User: How does this 63-residue minibinder sit on its target, a tRNA nuclease CdiA C-terminal domain-containing protein from Atopobiaceae?

Starting binder: MLKEEIRKRVKKNPKKNTWIVSIRLTLYKDGKEKSVSGKFKDISSFEEAEKKIKELKKKLKKL

Target: MNPLHPVPGRGSVRYGKPKERLTGNEQTCVSHLESLGYQVEVLDEDLEKPANIDLRLGESGQLWEMKNVGDGKHAIEDNMRNAYHKWVRLGLDAPNETRVVMTSYGGMRSESEIVDEIRRRMRRYAANVIYIFRDGASSLFLGR

Folding the sequences together gives this model.
């Protein structure tokens, strides 16, 4: 099953760490992914690894990082770059496998402007982005 | 380079155990973009949702 085509009503969440260790924004993001129909696994931290990625999505268990961006001019690019470098530190194929779920909860920046910037910035840092709008809708951006 | 964008909204049908799914699929090629949209009111299974997405992709290929 391709995680890029979530199935309404089949969403689920499995917590590899207590839910309370997620921020409020992360809990909201996970809830929205579940409502969209994603199978979500929230990963625990492994202290033996040089970095830890937040989620697996779908039956394939594809790795995805969660990033909530603020209103700063560089916030989107900085968060994508940080995610990219997690894949690098893990020895994974960062150019082809860096995947980010991006949200802007609590921000005041227009979501139209945010998605426009995601379209421009993802080429350098991310193969795929899911942007979850504040109302729970989503845009899935597929690059390479 | 961005190749594809899928915008999706999911709402629970208030009277049925089904979902209302709105999808916009956009393809990007050679500086051009093409889009199709669909609103599917009684989605209840993965196979049904996947079938609708495939139908949308076929519409895009026909230009």
């Amino acid at each position: 099953m391709n995680p890029l085509h979530p199935v309404p009503g089949r969403g689920s969440v499995r917590y590899g760490k207590p839910k309370e260790r997620l921020t409020g924004n992360e809990q909201t993001c996970v809830s929205h992914l579940e409502s969209l129909g994603y199978q979500v696994e929230v990963l625990d931290e492994d202290l033996e690894k040089p970095a830890n990625i937040d989620l697996r999505l779908g039956e394939s268990g594809q790795l995805w990082e969660m990033k909530n961006v603020g209103d700063g001019k560089h916030a989107i690019e900085d968060n994508m770059r940080n995610a990219y470098h997690k894949w690098v530190r893990l020895g994974l194929d960062a150019p082809n496998e860096t995947r980010v779920v991006m949200t802007s909860y609590g921000g005041m920046r227009s979501e139209s402007e945010i998605v426009d910037e995601i379209r421009r910035r993802m080429r350098r840092y991310a193969a795929n982005v899911i942007y979850i709008f504040r109302d729970g809708a989503s845009s899935l951006f597929l690059g390479r | 380079m961005l190749k594809e964008e899928i915008r999706k909204r999911v709402k629970k049908n208030p009277k049925k155990n089904t979902w209302i799914v709105s999808i916009r699929l956009t393809l990007y090629k050679d500086g051009k973009e093409k889009s199709v949209s669909g609103k599917f009111k009684d989605i209840s299974s993965f196979e049904e949702a996947e079938k609708k997405i495939k139908e949308l992709k076929k519409k895009l290929k026909k230009l």

Advisor: Its first strand pairs with a target strand, making backbone hydrogen bonds to target S138, L140, L142 and R144. Binder L2 lies against target R119, M122 and F141, while binder E5 and R9 form salt bridges with target R119 and D135, respectively. From the binder's second strand, W19 rests on target P8.

Nothing here is measured in a lab: structures and outcomes alike are computed predictions. Each variant is built on and compared with the baseline, the best design so far, and every swap is in the binder.

User: Second-strand Y28 grazes target R119, and helix residue K57 has no lasting contact. Does Y28I/K57A gain or lose predicted affinity?

Advisor: It loses a great deal of predicted affinity. No reliable bound arrangement emerges, and such sparse original contacts don't explain why.

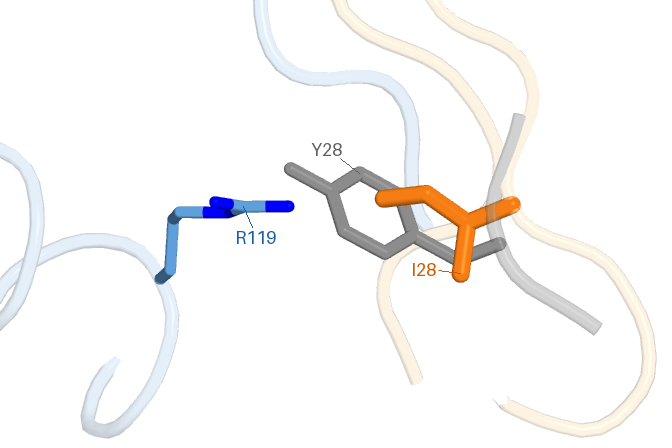
Y28I beside target R119, with the old side chain gray, the new one orange and the target blue. In every panel, a dashed line is a polar contact in that particular model; the discussion ignores those that don't recur across predictions.

User: I6 lies against target L140, and K8 hydrogen-bonds to the backbone at target L36 and S138. Does I6V/K8D weaken or strengthen modelled binding?

Advisor: It weakens modelled binding sharply, leaving the binder's placement uncertain. Valine may cover target L140 less well, or aspartate may disturb the strand pairing.

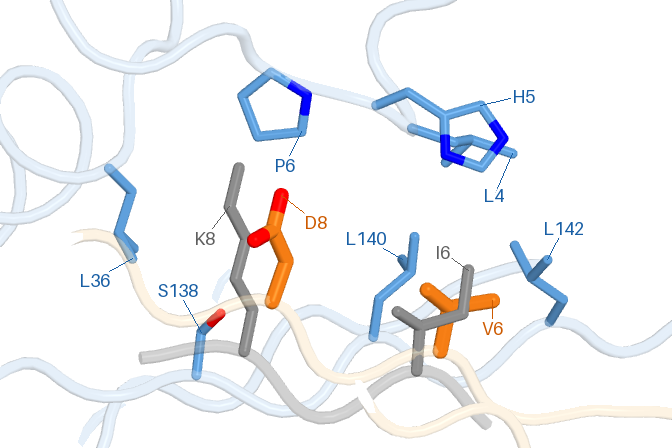
I6V/K8D overlaid on the earlier pose, near target L36, S138 and L140.

User: K3 pairs with target L142 and leans on R144, while F46, in the binder's helix, skims target H5, V7 and R10. Does K3E/F46L improve or worsen predicted binding?

Advisor: It worsens predicted binding. E3 keeps the backbone bond but leaves target R144. L46 settles against target H5 and V7, and binder E50 reaches that histidine too, apparently without compensating.

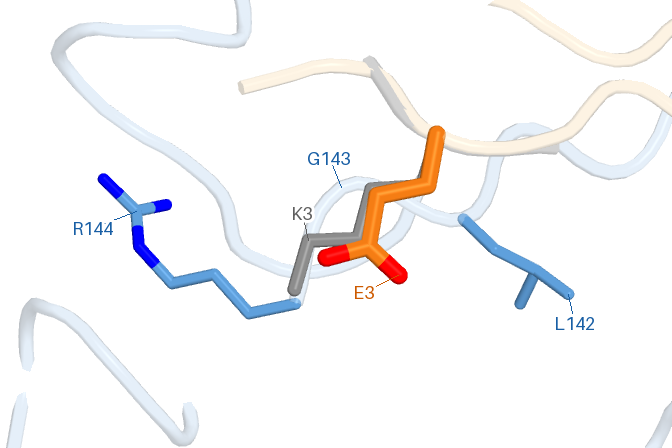
K3E with target L142, G143 and R144.

User: E4 rests against target L142 and bonds to its backbone. Would you expect E4D to loosen the hold?

Advisor: Yes, the predicted hold loosens greatly, with no convincing complex. The charge is unchanged, so aspartate's shorter reach or poorer fit in strands is the likely cause.

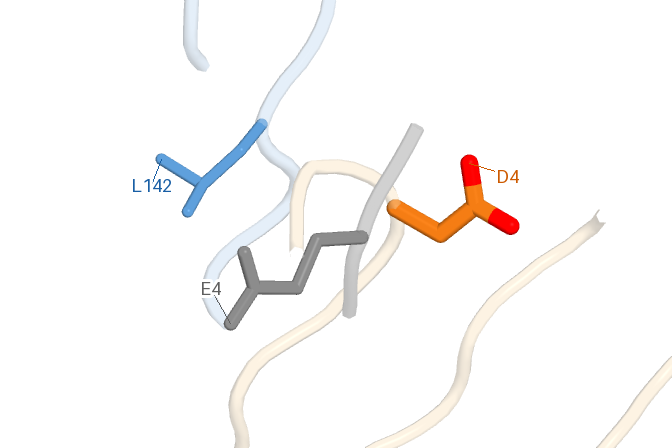
E4D overlaid on the earlier pose, beside target L142.

User: F46 only brushes target H5, V7 and R10. Does F46M gain or lose computed affinity?

Advisor: Neither; computed affinity is about conserved. M46 meets target V7, suggesting that a flexible hydrophobic side chain can stand in for the ring. The starting design remains the baseline.

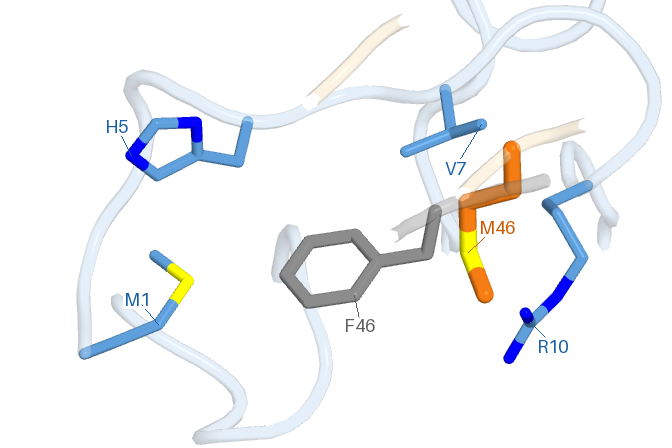
F46M near target H5, V7 and R10.

User: K3, E4 and W19 touch target R144, L142 and P8, respectively. Does K3E/E4F/W19V weaken or strengthen predicted binding?

Advisor: It weakens predicted binding severely, and no dependable placement remains. Valine may leave target P8 uncovered, but either first-strand swap could also be responsible.

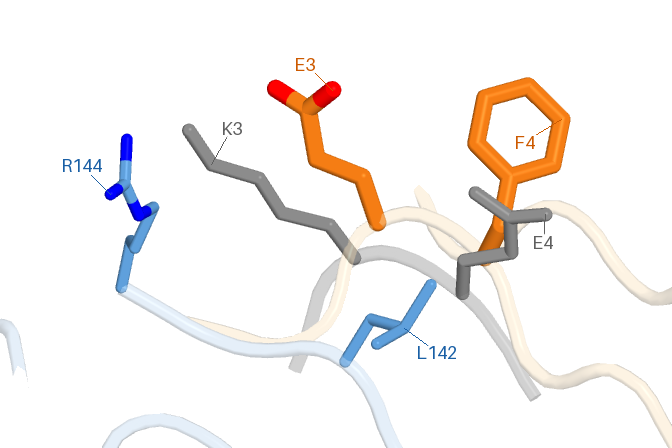
K3E/E4F overlaid on the earlier pose, with target L142 and R144.

User: R7 contacts target F133, K8 bonds to target L36 and S138, and loop residue S45 grazes target V7. Does R7H/K8V/S45W improve or worsen modelled binding?

Advisor: Neither; the prediction looks neutral, so the baseline stays. H7 keeps target F133 and adds hydrogen bonds to S138 and S139. V8 retains its backbone pairing but trades target L36 for P6, while binder W45 skims target R10 and binder F46 leans on it. Gains and losses may cancel.

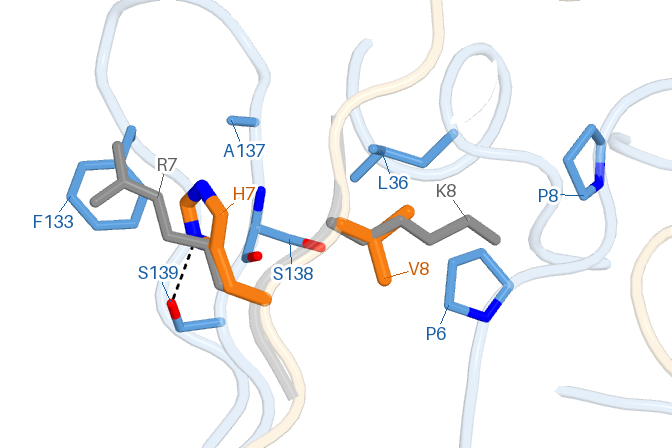
R7H/K8V among target P6, L36, F133, S138 and S139.

User: K3 bonds to target L142 and lies along R144. Would you expect K3I to loosen the hold?

Advisor: No, it tightens the predicted hold greatly and becomes the baseline. I3 now occupies the patch of target R119, M122 and F141. Binder L2 takes over from M1 in pairing with target R144, binder M1 moves to target R123, and binder E4 gains a salt bridge with target R144. The strand's tip seems to slip by one residue, seating a branched, strand-friendly side chain on a largely nonpolar surface.

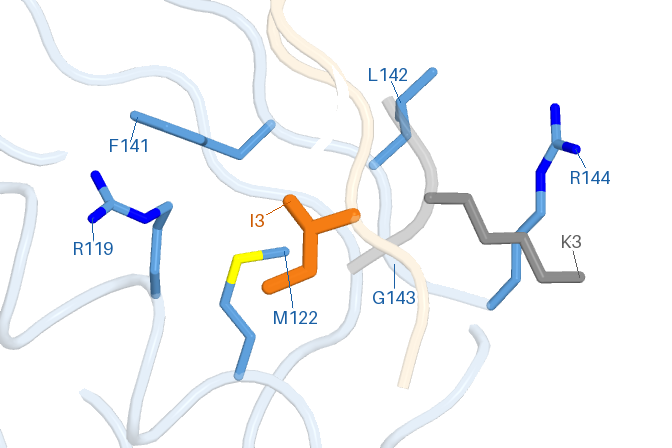
K3I with target R119, M122, F141 and R144.

User: E5 now hydrogen-bonds to target S139 and touches F141, while binder W19 covers target P8 and G9. Does E5Y/W19F gain or lose predicted affinity?

Advisor: Predicted affinity falls steeply, with no trustworthy pose. Tyrosine removes a charge and may crowd the strand, while phenylalanine offers the target's loop less surface. Either could matter.

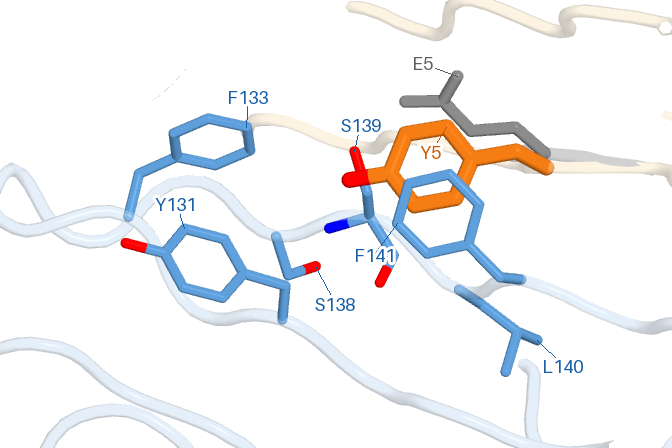
E5Y overlaid on the earlier pose, near target F133, S139 and F141.

User: M1 touches target R123, R7 meets target F133 and S139, and V10 sits on target P8. Does M1Y/R7K/V10P weaken or strengthen computed binding?

Advisor: It weakens computed binding. Y1 spreads over target R123, G143 and R144, and P10 moves to target G136 and A137. Binder positions 5 and 7 lose their hydrogen bonds to target S139, though E5 gains a salt bridge with target R119. These mixed changes single out no cause.

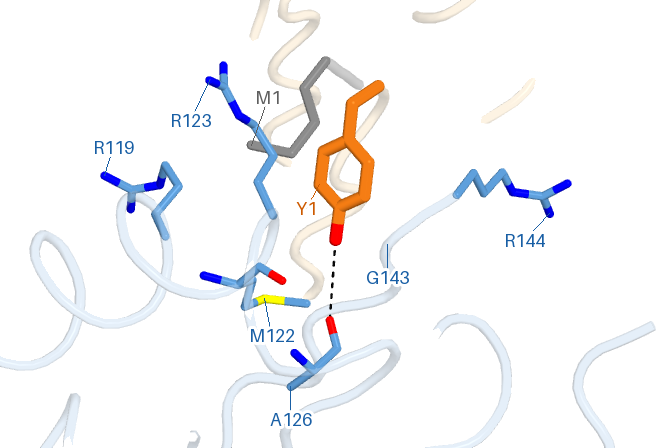
M1Y among target M122, R123, G143 and R144.

User: M1 meets target R123, I6 lies on target L140, and Y28 now hydrogen-bonds to target R119. Does M1S/I6A/Y28W improve or worsen predicted binding?

Advisor: It makes predicted binding much worse, and the binder finds no clear seat. Serine and alanine remove nonpolar surface, and tryptophan lacks tyrosine's hydroxyl, so each swap might contribute.

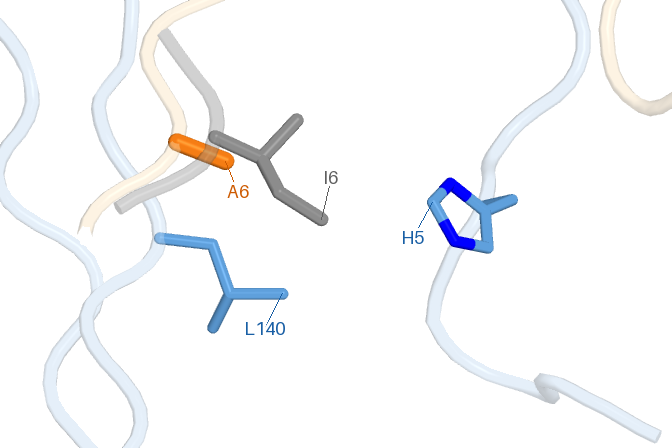
I6A overlaid on the earlier pose, with target H5 and L140.

User: F46 now rests on target H5 and V7, while binder S45 and I53 make no persistent contact. Would you expect S45L/F46K/I53A to loosen the hold?

Advisor: Yes, the modelled hold loosens greatly. K46 keeps target V7 but loses H5, and L45 merely brushes target R10. Lysine may suit this loop poorly, or alanine may undermine the helix's support for the binder's fold.

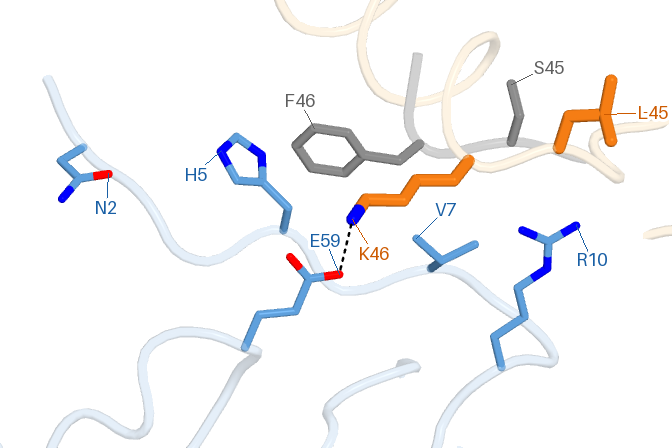
S45L/F46K near target H5, V7 and R10.

User: With M1 resting against target R123, does M1Y alone gain or lose predicted affinity?

Advisor: It loses predicted affinity. The ring adds contact with target G143 and R144, yet binder V10 comes off target P8. A bulkier tip may cost some fit farther along the strand.

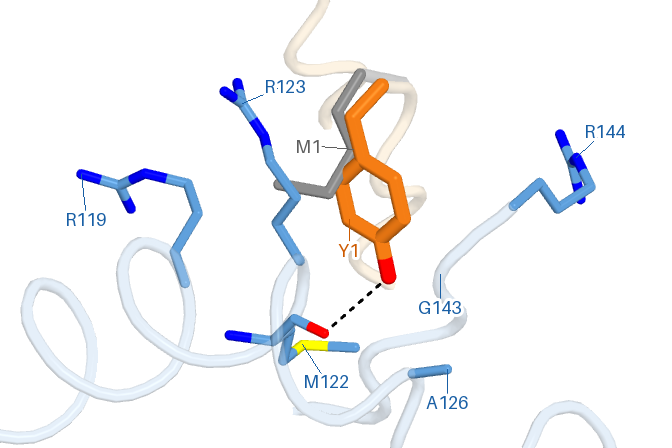
M1Y beside target R123, G143 and R144.

User: E5 bonds to target S139 and lies against F141. Does E5N weaken or strengthen modelled binding?

Advisor: It weakens modelled binding drastically. N5 keeps that bond and the ring contact, and even bonds to the backbone of target L140, but binder R7 loses its bond to target S139. Glutamate's negative charge near target R119 may matter more than an added hydrogen bond.

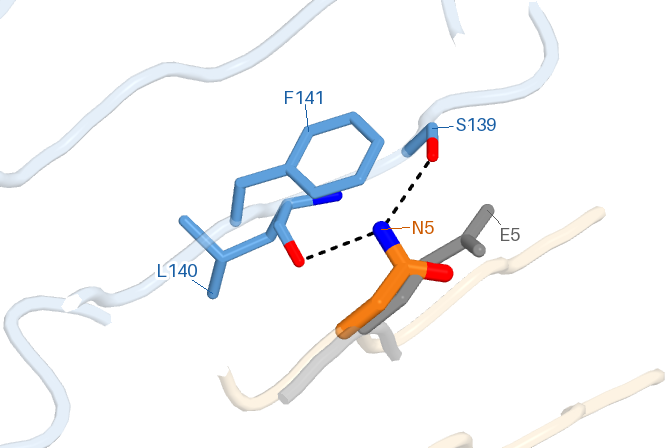
E5N with target S139, L140 and F141.

User: R7 engages target F133 and S139, W19 covers target P8 and G9, and binder S45 has no regular partner. Does R7W/W19V/S45W improve or worsen computed binding?

Advisor: It worsens computed binding greatly, leaving no credible complex. Every variant replacing W19 so far fares badly, which suggests its broad ring matters, though other swaps always accompany the change.

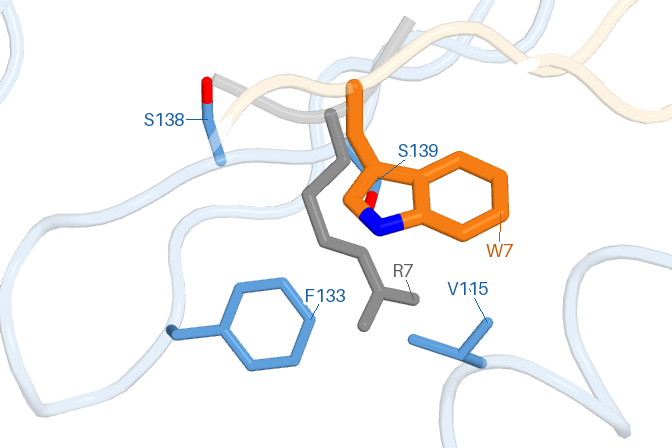
R7W near target V115, F133 and S139.

User: M1 touches target R123, K8 pairs with target S138, and V10 contacts target P8. Would you expect M1Y/K8L/V10P to loosen the hold?

Advisor: No, it tightens the predicted hold, and these swaps join K3I in the baseline. Y1 spans target R123, G143 and R144, L8 keeps the backbone pairing, and P10 reaches target L36. Binder N17 now meets target P8 and G9, and binder E5 trades target S139 for a salt bridge with R119.

Since M1Y does worse both alone and with R7K/V10P, K8L is a plausible contributor, perhaps together with the proline. No variant isolates it, however.

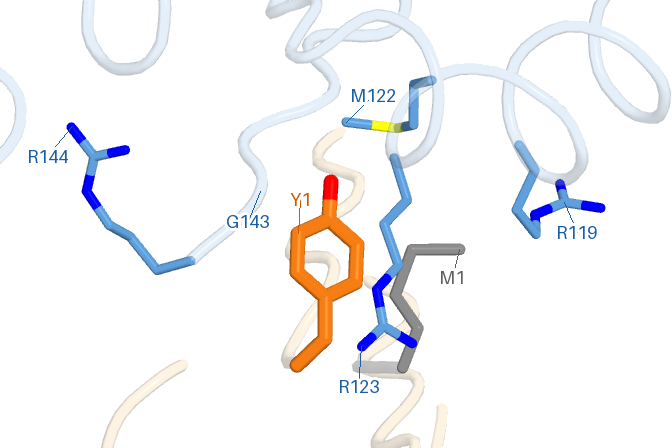
M1Y with target M122, R123, G143 and R144.

User: E5 and R9 form salt bridges with target R119 and D135. Does E5I/R9K gain or lose predicted affinity?

Advisor: It loses predicted affinity heavily. I5 still touches target R119 and F141, and K9 touches target A137, but the salt bridges vanish, which probably explains the drop. Lysine keeps the charge yet may lack arginine's reach and geometry.

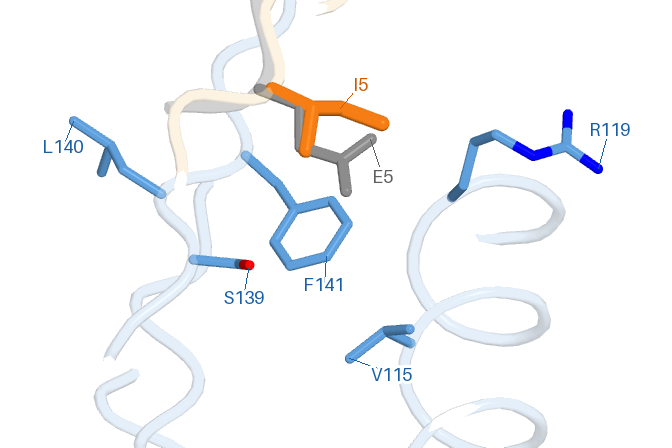
E5I among target R119, S139 and F141.

User: R7 leans on target F133 and bonds to S139, while binder F46 now touches target N2 and P6. Does R7K/F46W weaken or strengthen modelled binding?

Advisor: It strengthens modelled binding, and both swaps are kept. K7 holds on to target F133 but gives up the hydrogen bond, while W46 spans target H5, P6 and L140. The larger ring may help by bridging the target's loop and strand, though its effect can't be separated from the lysine's.

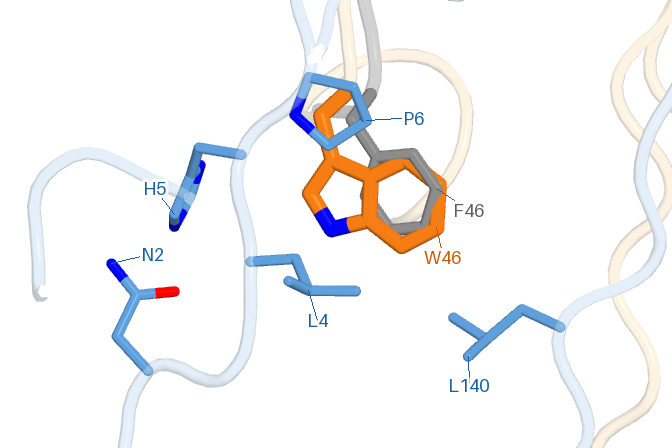
F46W near target N2, H5, P6 and L140.

User: Which design is best overall?

Advisor: The one carrying M1Y/K3I/R7K/K8L/V10P/F46W. It has a confidently modelled interface and is predicted to bind far better than the start.

Final binder: YLIEEIKLRPKKNPKKNTWIVSIRLTLYKDGKEKSVSGKFKDISSWEEAEKKIKELKKKLKKL

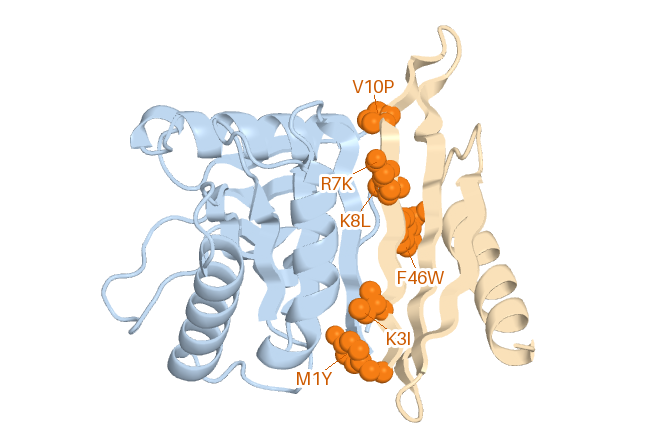
The final complex, with the target pale blue, the binder pale orange and side chains that differ from the start as orange spheres.

User: What does this target want from a binder?

Advisor: The predictions favor a binder strand paired along target S138 to R144. The clearest gain is isoleucine at binder position 3, against target R119 and M122. They also favor glutamates at 4 and 5, opposite target R144 and R119, and probably arginine at 9, opposite target D135.

Evidence from combined swaps is less certain. It supports isoleucine at binder position 6, leucine at 8, and a side chain at 7, such as lysine or arginine, that can lie along target F133. The target's loop from H5 to G9 appears to suit broad nonpolar surfaces, supplied by tryptophans at binder positions 19 and 46.

The predictions disfavor shortening E4 or removing E5's charge and, more tentatively, shrinking I6 or W19, replacing Y28, or putting aspartate at 8 or lysine at 46. Extra contact alone is a poor guide: M1Y touches more of the target, yet by itself lowers predicted affinity.